# Designing a nanobody against ribosomal protein L17

The target is 50S ribosomal protein L17 from Saganbacteria: MRHKRKLKKLGRPTDQRLALLRDGVLALIKYGKIKTTVTRAKEIRKMAEKLLTLGKKGTVASRREAYKKLGDRDSVGKLFEIASRFAERNGGFTRQTKIGVRRGDAVAIASIEFVD

The starting nanobody, numbered sequentially along its chain: EVQLVESGGGLVQPGGSLRLSCAASGVTGDILWMGWFRQAPGKGREFVATHANFDGKDRTNYADSVKGRFTISRDNAGNSVYLQMNSLRAEDTAVYYCLFVVQDRENPDSSKRYWGQGTQVTVSS

Modelled complex:
């Protein structure tokens, strides 16, 4: 009763936003390329780029940190596999391309993919 | 202390094969992953292939341009890495570098990268 009302802050829009971002990043890792709104693409890229920097280290500590963010062991393994491709690159691991607007609401759509 | 020596490069005709070797000495930490990168004249160093053991599973990754033609492998002791290159093409011409990424023994949150000096592969008629 007493402290439960302060715990109601759990489930805020911030928590929902983080879950959506995580799901977007998981899809990017799994498929290598995704389509989403331009706004979501920016957020997904930001998180993915941070995770790839962790993956370049390759350490057990880096795996644990990535697992905290992704929640899926196979996705962490795939992330680290992808990160090994970028040993010579510091940042800029992804590319965003505007590809049009979604019918119905005309929201701008972009694709995200890993660079070569 | 850590030294990587590449070998096995040379001149080969298109369609031919080469096997590159990279031997590491002086490694004092766990090897986290290994790989091959290449650099053509006037270009940056590009990814070719990597090999890692992750959670007891071997994971390999290849650049799209070499998939199906190149195979990365390692020896039982884990201090050597190999690149079998089949069906070679002129665009495979480059200096090939091996990479070992090694756990930092004194700082478990970090790793160290070691590069070889390179071995020339030339594919020409």

All structures and changes in binding here are predictions, not measurements.

## CDR2 and the target's helices

What does F54Y do in the binder's CDR2? Predicted binding stays about level, so the start remains the running best. F54 lies against target R63, V76, G77 and F80, while tyrosine keeps only R63 and G77. Binder R59 also switches its salt bridge from target D74 to E81.

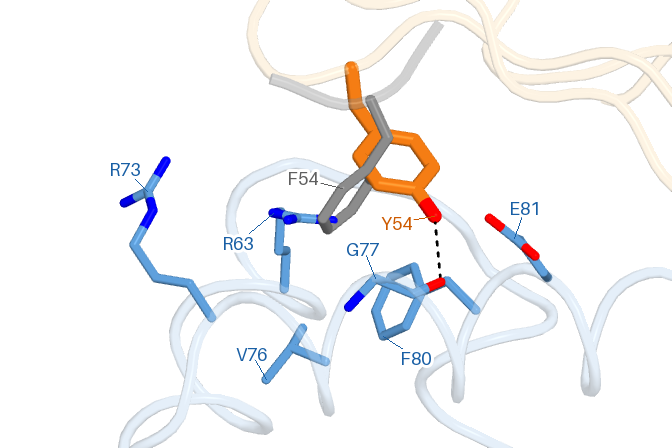
F54Y beside target R63, V76, G77 and F80, with the old side chain gray, the new one orange and target residues blue. Dashes in these pictures mark polar contacts in a single prediction; the text goes by what most predictions agree on, which may be fewer bonds.

How does T50L, also in CDR2, fare? It is predicted to bind far worse, with no reliable pose. T50 touches target S84 and hydrogen-bonds to it. Leucine is bulkier and has no hydroxyl, so it probably neither fits the space nor replaces the bond.

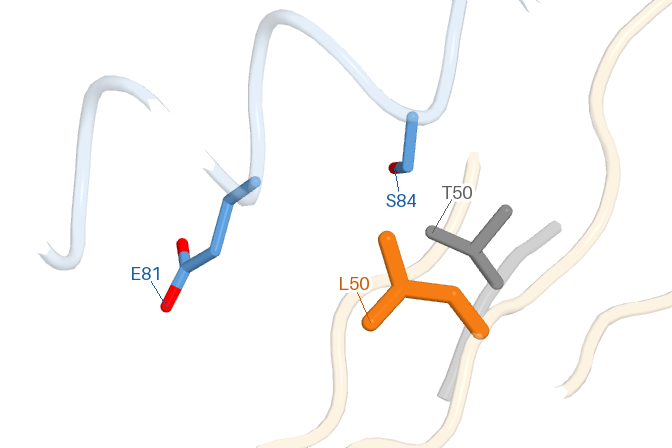
T50L near target E81 and S84.

What if W33Y in CDR1 joins A52Q and F54Y in CDR2? The trio is predicted to bind better and becomes the running best. Y33 keeps tryptophan's contact with target S84, adds one with K56 and hydrogen-bonds to the K56 backbone. Q52 bonds to the backbone of target F80, where alanine had no steady contact. Since F54Y alone was neutral, these new bonds are plausible contributors, though neither is tested separately.

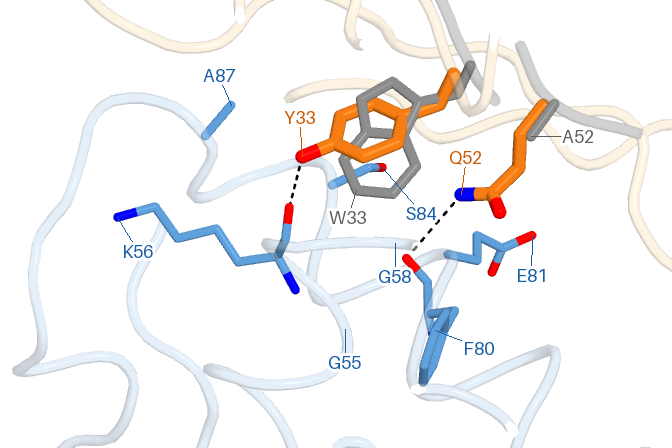
W33Y and A52Q with target K56, F80 and S84.

## CDR1 and the target loop at G58 and T59

Next, what about L32N in CDR1 together with Q52F? Predicted binding is far worse. N32 gives up leucine's contact with target T59 and bonds to the target's K57 backbone. F52 rests on target F80 and E81, but its ring cannot make glutamine's hydrogen bond. Binder Y33 loses its bond to target K56 too.

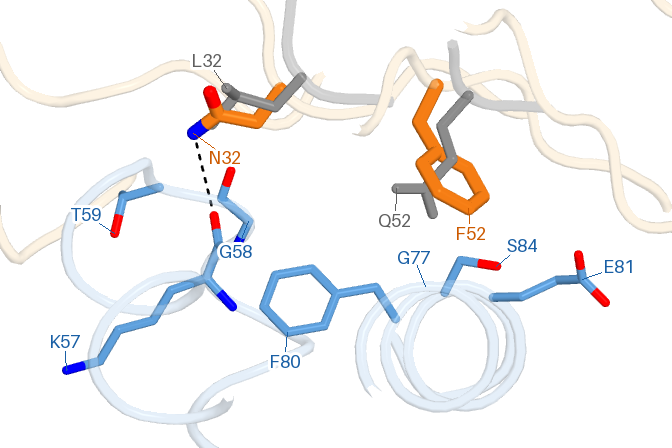
L32N and Q52F with target K57, G58, T59, F80 and E81.

And L32N on its own? This too is predicted to bind far worse, and it finds no dependable pose. Leucine sits against target G58 and T59, where a polar amide may be costly to bury. Q52F therefore need not be responsible for the previous result.

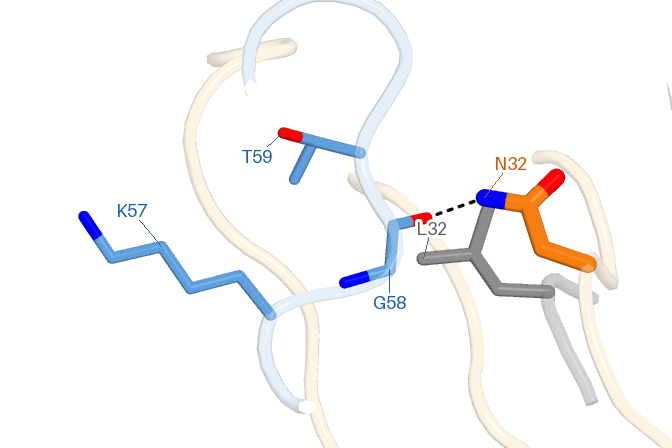
L32N beside target K57, G58 and T59.

Where does L32V lead when paired with Q103H in CDR3? The pair is expected to bind far worse, and its placement is uncertain. In the running best, Q103 only grazes target T59 and V60, next to L32's patch. Valine's branch near the backbone might fit poorly here, but histidine could equally be the cause.

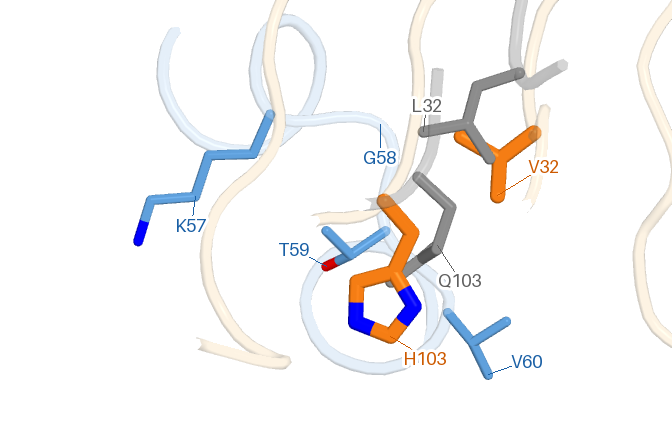
L32V and Q103H near target G58, T59 and V60.

What happens when L32G removes the side chain altogether? Predicted binding hardly moves, and the running best stands. G32 merely brushes target G58 and R63, but binder Y33 now reaches G58, Q52 leans on target F80, and R59 regains its salt bridge to target D74. Leucine's bulk appears dispensable, perhaps because other contacts compensate.

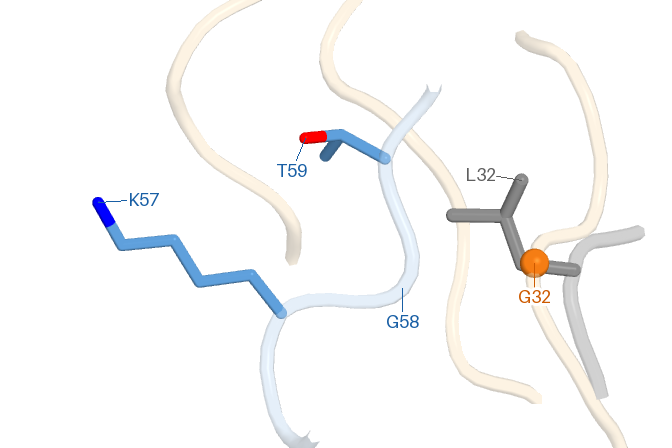
L32G beside target K57, G58 and T59.

## Around target K56 and S84

How do Y33H, T50L and the CDR3 substitution R113I work together? The variant is predicted to bind far worse and has no trustworthy pose. The replaced residues hydrogen-bond to the target's K56 backbone, S84 and A87 backbone, respectively. T50L was already damaging alone, so this round says little about the other two.

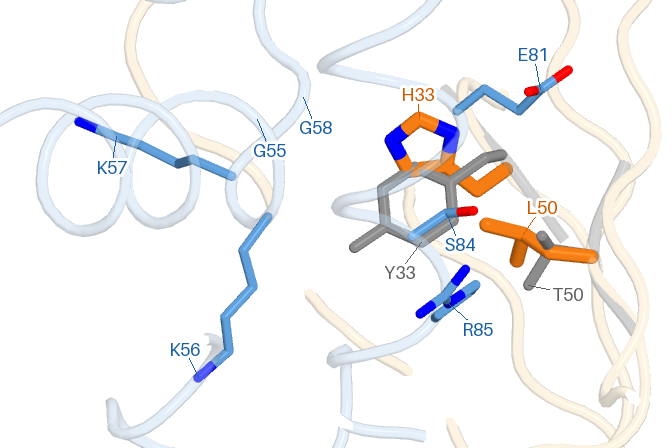
Y33H and T50L near target K56 and S84, with the variant laid onto the earlier design's pose.

What comes of Y33Q with Q52N? This design is predicted to bind worse. Q33 still meets target S84 but loses K56, and N52, one carbon shorter than glutamine, no longer bonds to the target's F80 backbone. Both can form hydrogen bonds, which suggests that reach matters as well as polarity.

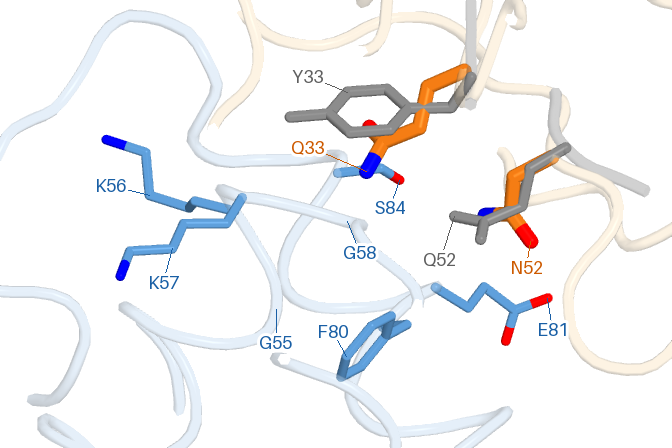
Y33Q and Q52N with target K56, F80 and S84.

Does the conservative substitution R113K change anything? It is predicted to bind better and is carried forward. Like arginine, lysine bonds to the target's A87 backbone and sits near the similarly charged target K56. Elsewhere, the binder's K57 gains a salt bridge to target D74. The local contacts offer no clear explanation for the gain.

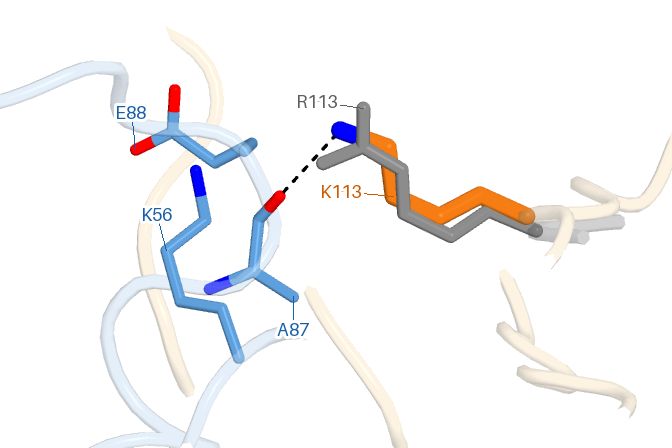
R113K with target K56, A87 and E88.

## Across the three CDRs

What is the effect of L32N with R59H in CDR2 and S111N in CDR3? Binding is predicted to be far worse, with no convincing pose. Histidine is shorter than arginine and mostly uncharged, so it is unlikely to keep R59's salt bridge to target D74. S111's bond to the target's K57 backbone is also at stake, but L32N could account for the result by itself.

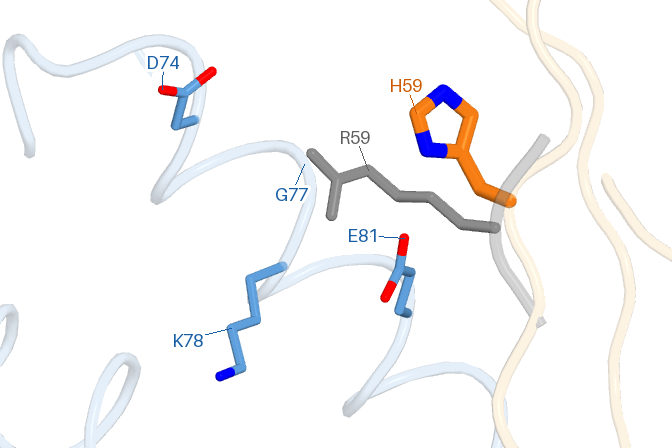
R59H near target D74, G77, K78 and E81.

What if Y33S and Y54D replace two rings with small polar groups? The result is predicted to bind worse. D54 forms a salt bridge with target R63, which tyrosine simply touched, but S33 loses target K56 and hardly reaches S84. Binder D64 also comes near target D116, another negative charge. The new salt bridge apparently cannot offset the rest.

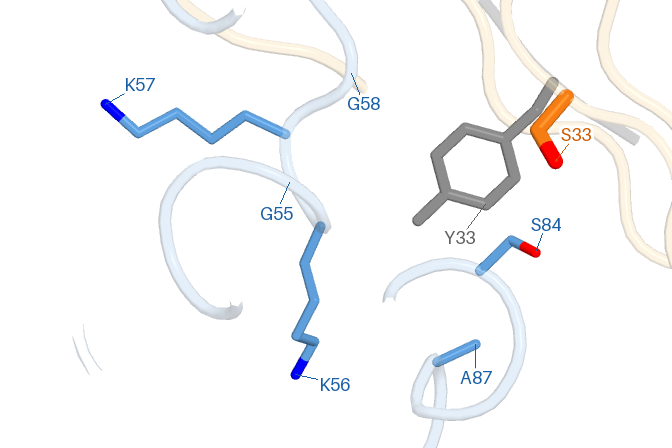
Y33S near target K56 and S84.

How does the design respond to L32A and Y54W? It is predicted to bind better, making this the new running best. A32 keeps contact with target G58 while releasing T59. W54 spreads across target R63, V76, G77 and F80, where tyrosine met only R63, and a broad ring plausibly suits this largely nonpolar patch. Binder Q103 also settles against target T59 and bonds to the V60 backbone. The two substitutions share the credit.

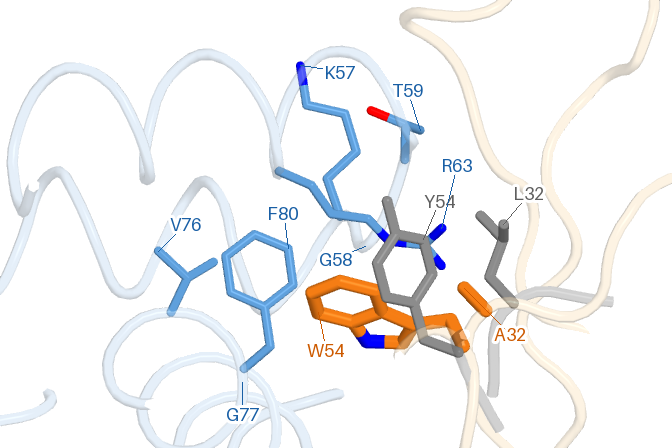
L32A and Y54W with target G58, T59, R63, V76, G77 and F80.

What follows from R59S plus L99M and D109T in CDR3? Together they are predicted to bind far worse. S59 manages a hydrogen bond to target E81, but arginine's salt bridges to D74 and E81 disappear. T109 lacks the earlier backbone bond to target K57, and binder W54 slips off target V76 and G77. These losses probably outweigh M99's closer contact with target A87.

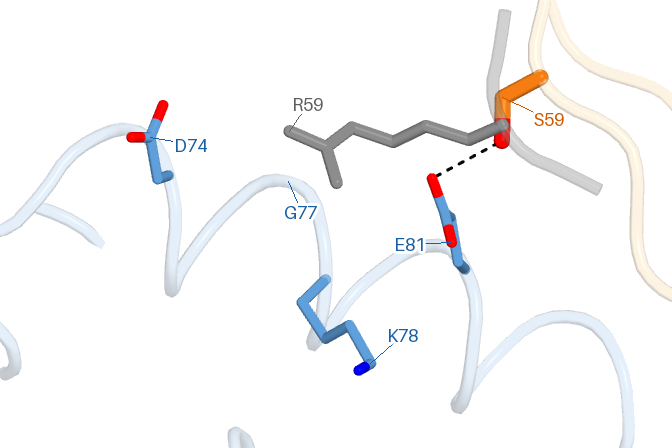
R59S near target D74, G77 and E81.

And R59G combined with D109G and S111V? Predicted binding again falls sharply, and no firm pose emerges. Glycine cannot bridge target D74 and E81, while binder positions 109 and 111 both held hydrogen bonds to target K57. Lost charge pairing and a more flexible CDR3 could each contribute.

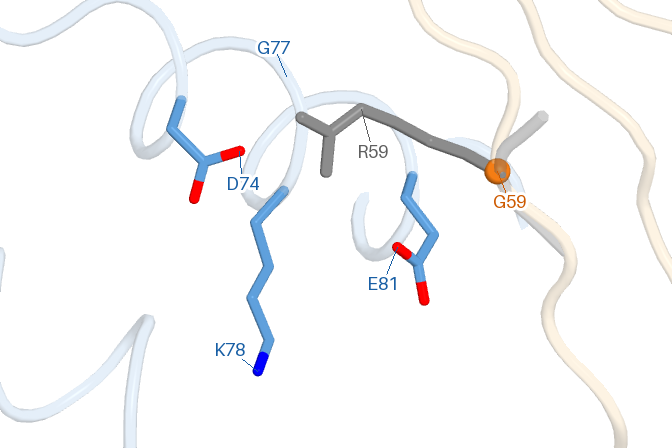
R59G near target D74 and E81, with the variant laid onto the earlier design's pose.

What does Y33K do by itself? It is predicted to bind far worse, without a credible pose. Lysine removes the ring that lies against target K56 and S84, along with the hydroxyl available for hydrogen bonding. It also puts a positive charge near K56, which likely repels it.

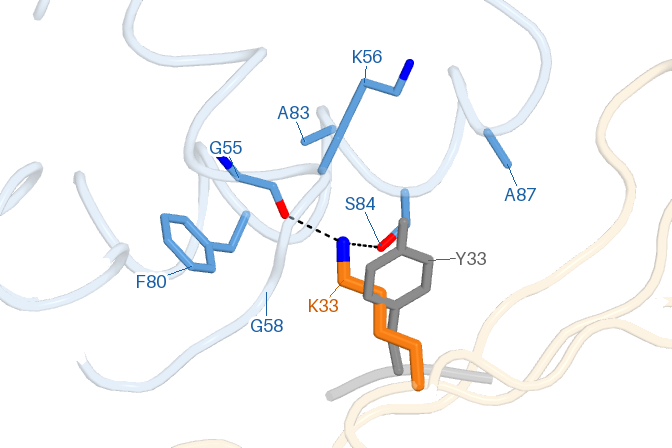
Y33K near target K56, G58 and S84.

## What the target wants

The best design overall comes from round 13. It differs from the start by L32A, W33Y, A52Q, F54W and R113K, and is predicted to bind far better, with a confidently modelled interface.

Its sequence is: EVQLVESGGGLVQPGGSLRLSCAASGVTGDIAYMGWFRQAPGKGREFVATHQNWDGKDRTNYADSVKGRFTISRDNAGNSVYLQMNSLRAEDTAVYYCLFVVQDRENPDSSKKYWGQGTQVTVSS

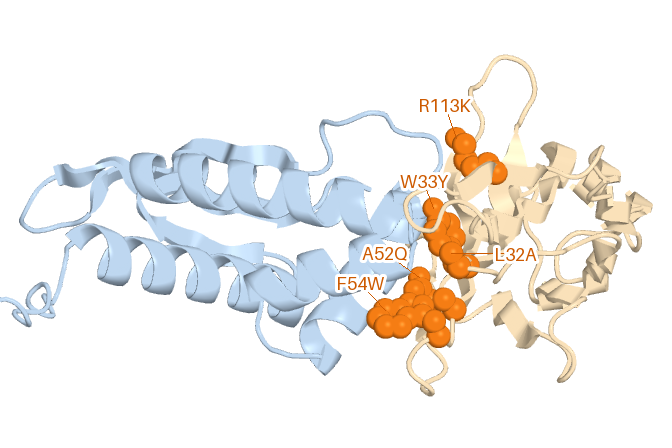
The final complex, with the target pale blue, the binder pale orange and side chains that differ from the start as orange spheres.

The predictions favor large aromatic side chains at two binder positions: tyrosine at 33, against target K56 and S84, and tryptophan at 54, covering target R63, V76, G77 and F80. Nearby, they favor a small hydroxyl at 50 for target S84 and glutamine's reach at 52 for the target's F80 backbone. Position 32 can be small, with alanine resting on target G58.

Charge pairing suits the flanks. In the final model, binder K57 and R59 pair with target D74, R59 also with E81, and binder K113 with target E88. CDR3 residues 103, 108, 109 and 111 hydrogen-bond along the target's K57 to V60 stretch, while framework F37, F47 and W115 cover target R85, A87 and E88.

The clearest things to avoid are asparagine at 32, lysine at 33 and leucine at 50, each predicted to be very damaging alone. Replacing binder R59 or shrinking Y33 also looks unfavorable, though that evidence comes only from combined substitutions.